# Mutating a minibinder against a Clostridium DUF4180 domain-containing protein

Target sequence: MKYNVVEKLNKKYLEFNGASNEQIKSEQDSLDIISSCWESDVYNVLLHEEILSDDFFNLRTKLAGMILQKFINYRIKMVIVLNNEDRVNDRFREMMLESNKGKALGVFMDKSEAENWLLDIK

Starting binder: NMSEEEIAEKLKKAIEKLGPEMAGFIPDLLGSEEGREIAEEILKLVDKVSSEEFKKIMRKLLKEYKKDPKKVKLILRNQ

All structures and binding outcomes here are computational estimates, and none has been measured.

## Mutant 1: Pro20Leu, Asp28Glu, Leu62Phe

The starting binder, our first reference, has no reliable pose on the target, so its residues have no known partners. Pro20Leu and Asp28Glu alter its second helix, and Leu62Phe its fourth. Together they make predicted binding weaker. The mutant also lacks a reliable pose, leaving the cause open.

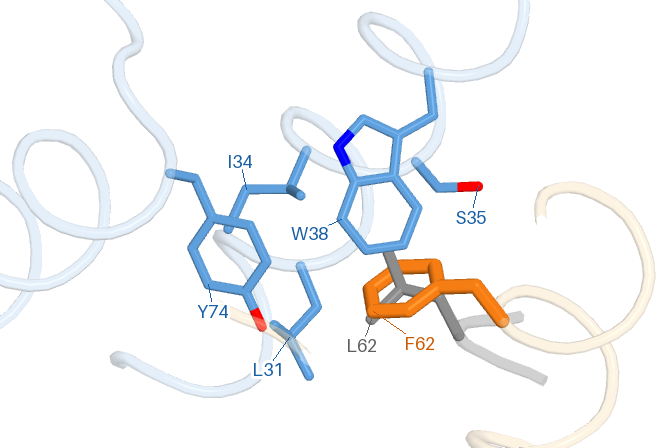
Leu62Phe near target Leu31, Ile34, Ser35, Trp38 and Tyr74, with the old side chain gray, the new one orange and target residues blue. Throughout, dashed lines are the polar contacts of just the one model drawn; only those that persist from model to model count as bonds in the text.

## Mutant 2: Glu16Gln, Arg59Trp

Glu16Gln removes a charge from binder helix 1, and Arg59Trp trades one in helix 4 for an aromatic ring. According to the model, the pair likely diminishes binding. No dependable contacts emerge to explain why.

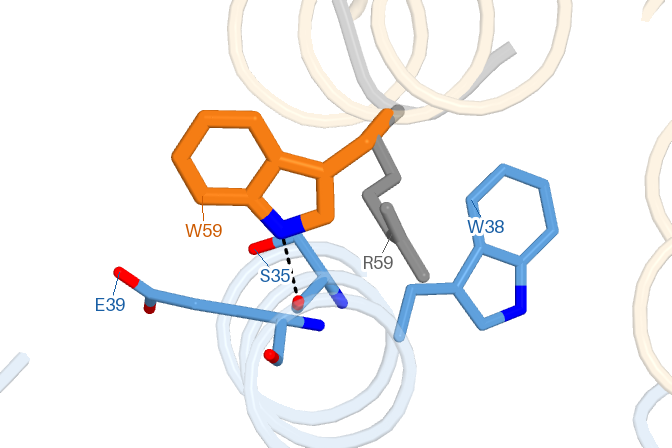
Arg59Trp near target Ser35, Trp38 and Glu39.

## Mutant 3: Met22His, Leu62Phe

A polar ring replaces the binder's flexible Met22 in helix 2, while Leu62 again becomes aromatic. The mutant is predicted to bind less readily. Its placement is uncertain, and neither mutation can be singled out.

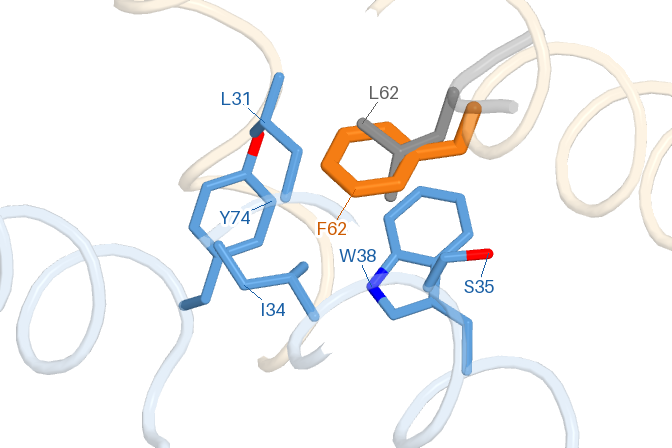
Leu62Phe beside target Leu31, Ile34, Ser35, Trp38 and Tyr74.

## Mutant 4: Phe25Asp, Leu62Asn

Two hydrophobic binder residues, in helices 2 and 4, become polar. The modelled binding is looser. Losing nonpolar surface may be costly, but there is no trustworthy pose to confirm this.

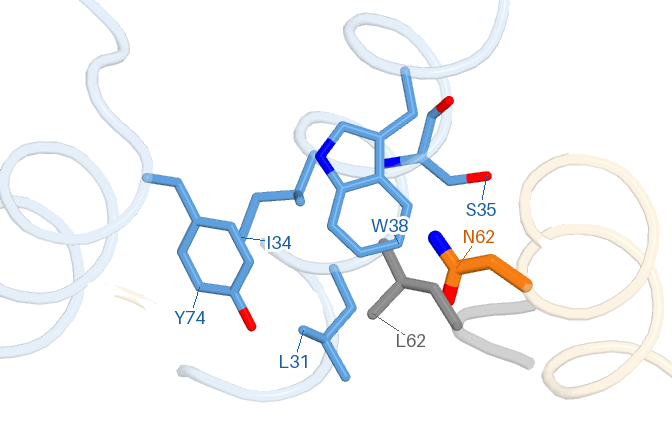
Leu62Asn near target Leu31, Ile34, Ser35, Trp38 and Tyr74.

## Mutant 5: Glu21Gln, Leu62Arg

These mutations remove a negative charge from binder helix 2 and add a positive one to helix 4. The computed effect is to destabilize the complex, whose geometry remains unresolved.

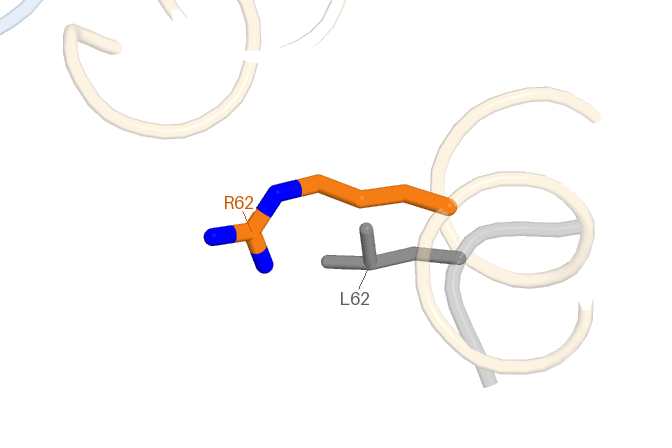
Leu62Arg, with the old binder laid onto the new pose and no target residue close enough to draw.

## Mutant 6: Gly24Asn

Here the binder's Gly24, in helix 2, acquires a polar side chain. Engagement with the target will likely be impaired. Asparagine is responsible, as the only change, but no reliable contacts show how.

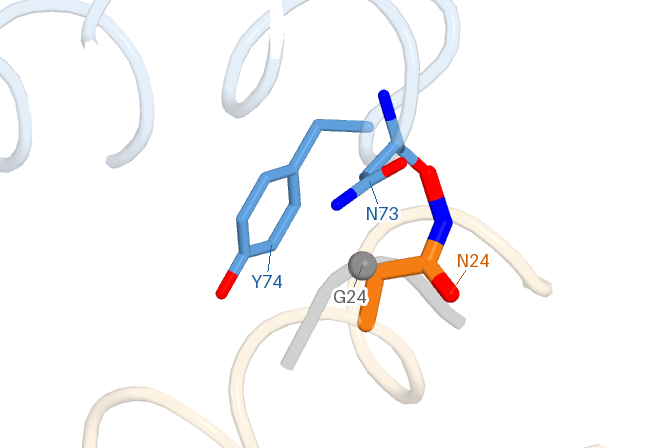
Gly24Asn near target Asn73 and Tyr74.

## Mutant 7: Pro20Leu, Gly24His, Leu62Phe

All three binder side chains grow, two in helix 2 and one in helix 4. This makes predicted binding weaker, again without a settled pose. Leu62Phe has now appeared in three losing combinations, though never alone.

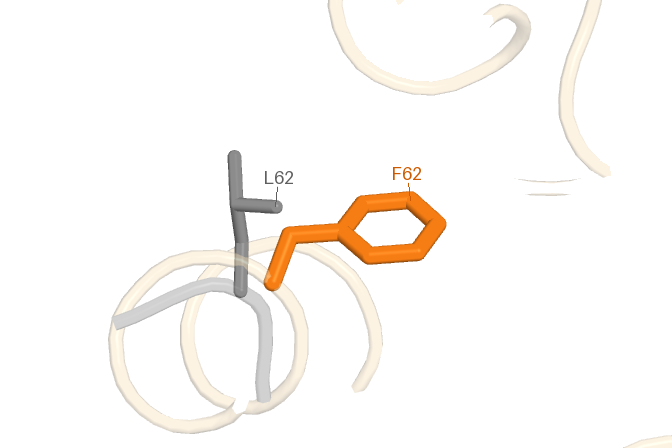
Leu62Phe, with the old binder laid onto the new pose and no target residue within drawing range.

## Mutant 8: Gly24Val, Phe25Trp, Asp28Met

This set makes binder helix 2 bulkier and more hydrophobic. The model suggests that it diminishes binding. The added nonpolar surface yields no convincing interface.

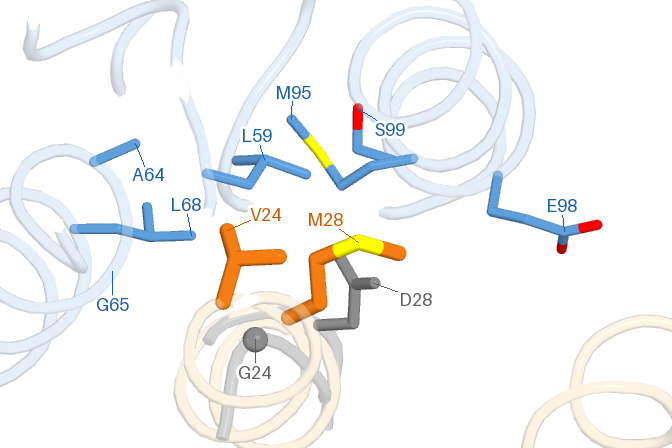
Asp28Met and Gly24Val, with the old binder laid onto the new pose, near target Leu59, Ala64, Leu68, Met95 and Glu98.

## Mutant 9: Gly24Tyr, Phe25Ile, Asp28Val

The same binder positions receive one aromatic and two β-branched side chains. The mutant is expected to bind less readily. Branching next to the backbone can strain a helix, but the uncertain pose leaves this a guess.

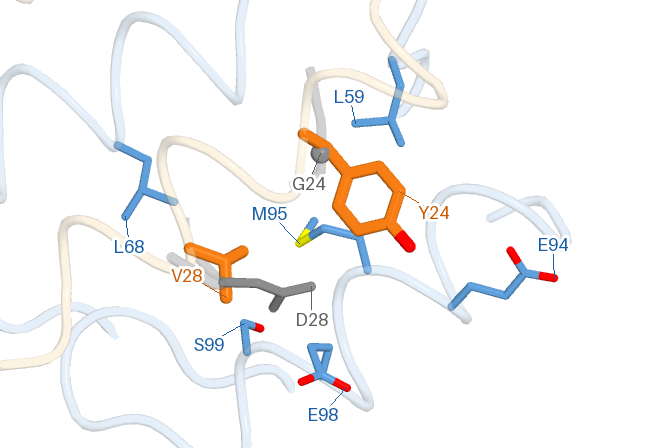
Asp28Val and Gly24Tyr, with the old binder laid onto the new pose, near target Leu59, Leu68, Glu94, Met95 and Glu98.

## Mutant 10: Glu21Gln

The reference is still the starting binder, whose Glu21 has no established partner. With Glu21Gln alone, it is predicted to bind more tightly, and this mutant becomes the reference.

A credible pose appears, with Gln21 against target Tyr43. A neutral amide probably lies beside the ring more easily than a carboxylate, which is costly to strip of water. The comparison also points to Leu62Arg as the liability in mutant 5.

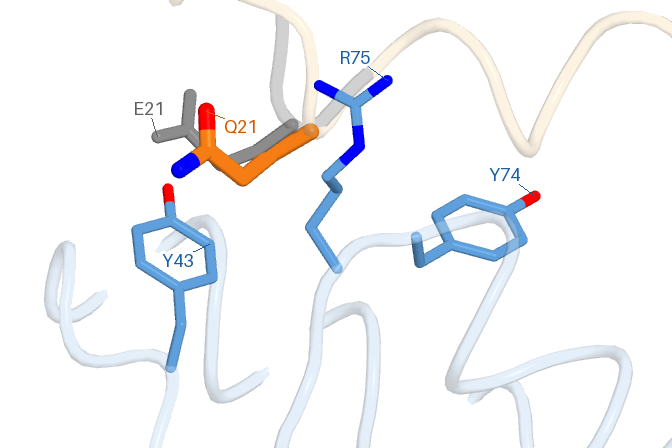
Glu21Gln near target Tyr43, Tyr74 and Arg75.

## Mutant 11: Gly24Ala, Phe25Leu

Binder Gly24 and Phe25 both make backbone hydrogen bonds to target Tyr74, and Phe25 also rests against target Trp38 and Tyr74. The two mutations greatly stabilize the modelled complex and are carried forward.

The hydrogen bonds disappear, but Ala24 now touches Tyr74 and Leu25 keeps both aromatic partners. Elsewhere, binder Gln21, Met58 and Leu62 gain contact with target Arg75, Trp38 and Leu31, respectively. Alanine may steady the helix while fitting where larger residues do not, although its contribution cannot be separated from leucine's.

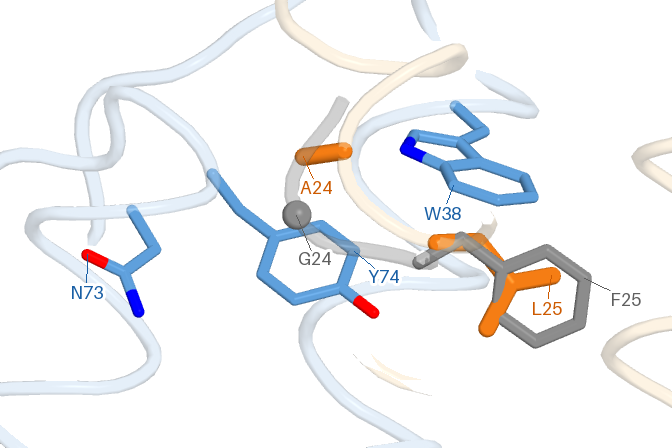
Phe25Leu and Gly24Ala near target Trp38, Asn73 and Tyr74.

## Mutant 12: Ala23Val, Leu25Phe

Binder Ala23 has no lasting contact with the target, whereas Leu25 lies against target Trp38 and Tyr74. With both mutations, engagement will likely be severely impaired.

Phe25 retains those partners and Val23 finds none, but the surrounding contacts shift. Binder Gln21, Ala24 and Lys66 pick up target Tyr74, Asn73 and Leu31, respectively, while binder Met58 loses Trp38 and Tyr65 loses Leu31. One or both mutations may reseat helix 2 at the expense of helix 4.

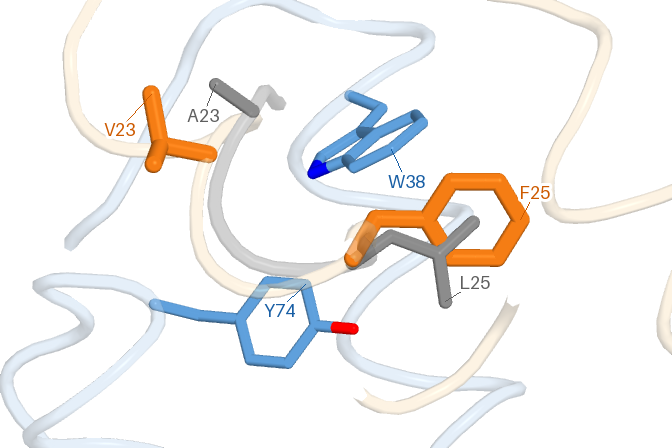
Leu25Phe and Ala23Val, with target Trp38 and Tyr74.

## Mutant 13: Gln21Lys, Leu25Ile

In the reference, Gln21 touches target Tyr43 and Arg75, and Leu25 touches target Trp38 and Tyr74. These mutations make predicted binding far weaker, and the pose becomes unreliable. Lysine may be repelled by Arg75, or isoleucine may fit poorly against the rings.

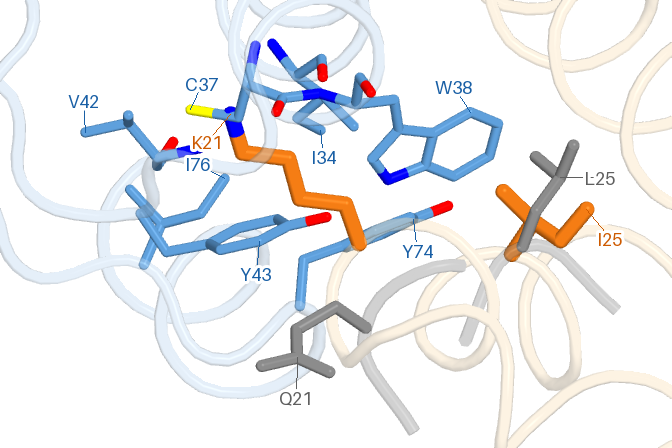
Gln21Lys and Leu25Ile, laid onto the reference pose, near target Ile34, Trp38, Tyr43 and Tyr74.

## Mutant 14: Ile15Val, Leu25Phe, Pro27Val

Binder Ile15, in helix 1, and Pro27, in helix 2, make no persistent target contacts; Leu25 meets target Trp38 and Tyr74. The model indicates that the three mutations enhance binding, giving a new reference.

Phe25 keeps both partners, and neither valine gains one. Binder Arg59 now reaches target Glu39, and binder Lys66 reaches target Leu31. Replacing proline may regularize helix 2, though no mutation is isolated. Since phenylalanine is tolerated here, suspicion in mutant 12 shifts toward Ala23Val.

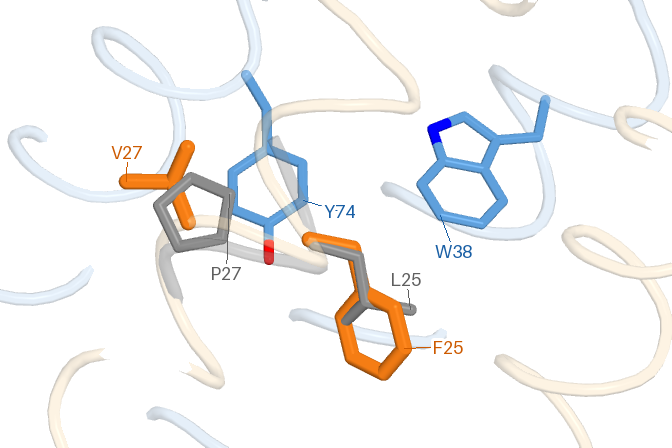
Leu25Phe and Pro27Val, with target Trp38 and Tyr74.

## Mutant 15: Asp28Arg

Binder Asp28 forms a salt bridge with target Lys70, and both touches and hydrogen-bonds to target Tyr74. With arginine there, the binder is predicted to bind much less readily and has no dependable pose. The charge reversal probably turns attraction to Lys70 into repulsion and removes the hydrogen-bond acceptor.

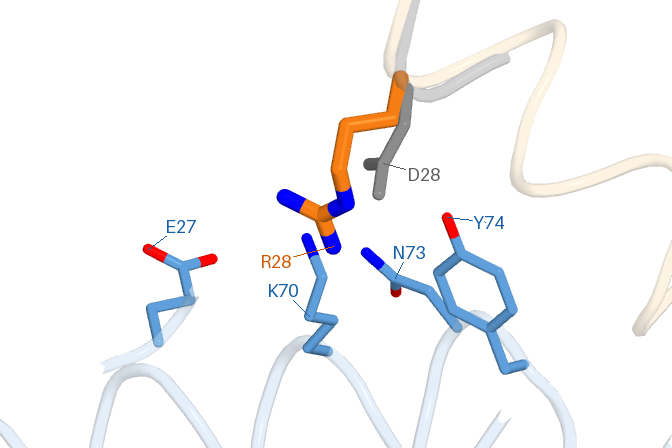
Asp28Arg, laid onto the reference pose, near target Glu27, Lys70, Asn73 and Tyr74.

## Mutant 16: Gln21His

Binder Gln21 sits against target Tyr43 and Arg75. The histidine mutant is computed to bind about as tightly as the reference, which is retained.

His21 keeps both contacts and adds hydrogen bonds to the backbone of target Tyr74 and Arg75. These may merely repay the cost of displacing water.

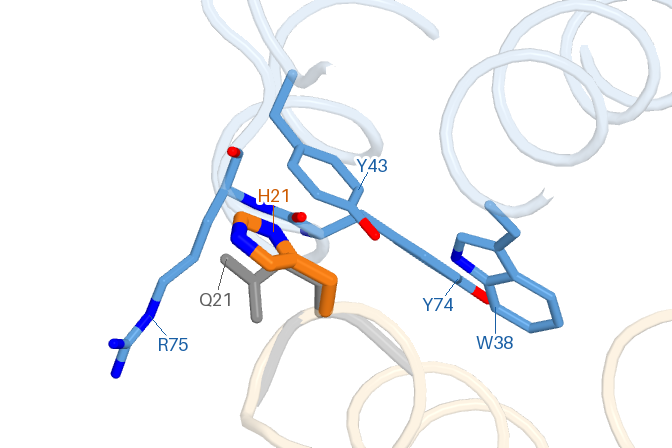
Gln21His near target Trp38, Tyr43, Tyr74 and Arg75.

## The resulting design

Mutant 14 is the best overall, with a confidently modelled interface and far stronger predicted binding than the start. It carries Ile15Val, Glu21Gln, Gly24Ala and Pro27Val, with position 25 back at phenylalanine.

Final binder: NMSEEEIAEKLKKAVEKLGPQMAAFIVDLLGSEEGREIAEEILKLVDKVSSEEFKKIMRKLLKEYKKDPKKVKLILRNQ

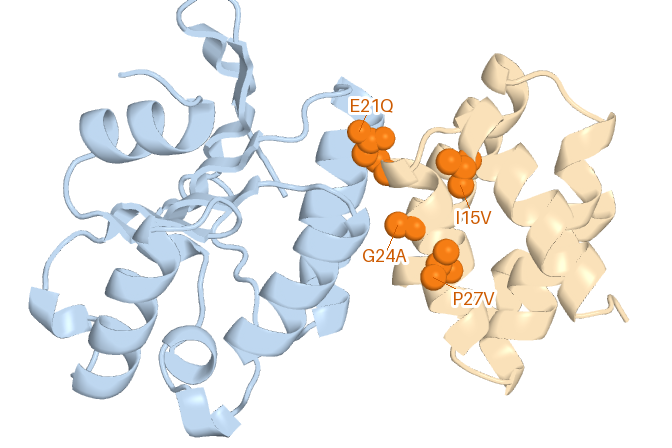
The final complex, with the target pale blue, the binder pale orange and side chains that differ from the start as orange spheres.

## What the target asks of a binder

The predictions favor nonpolar packing around target Trp38 and Tyr74, bordered by complementary charges. On binder helix 2, they favor neutral, polar glutamine or histidine at 21 against target Tyr43 and Arg75, a small alanine at 24, phenylalanine or leucine at 25, and aspartate at 28 facing target Lys70.

Binder Met22 and Met58 also cover Trp38. Along helix 4, binder Leu62 lies against target Ile34, Ser35 and Trp38, and binder Tyr65 against target Leu31. Binder Arg59 hydrogen-bonds to the Trp38 backbone, while binder Lys63 and Lys66 form salt bridges with target Glu39 and Asp32, respectively. These roles rest mainly on the modelled structure.

The predictions disfavor arginine at binder position 28, and, in the uncertain starting pose, glutamate at 21, asparagine at 24 and arginine at 62. Lysine at 21, valine at 23, isoleucine at 25 and other replacements of Leu62 also warrant caution, though they lose only in combinations.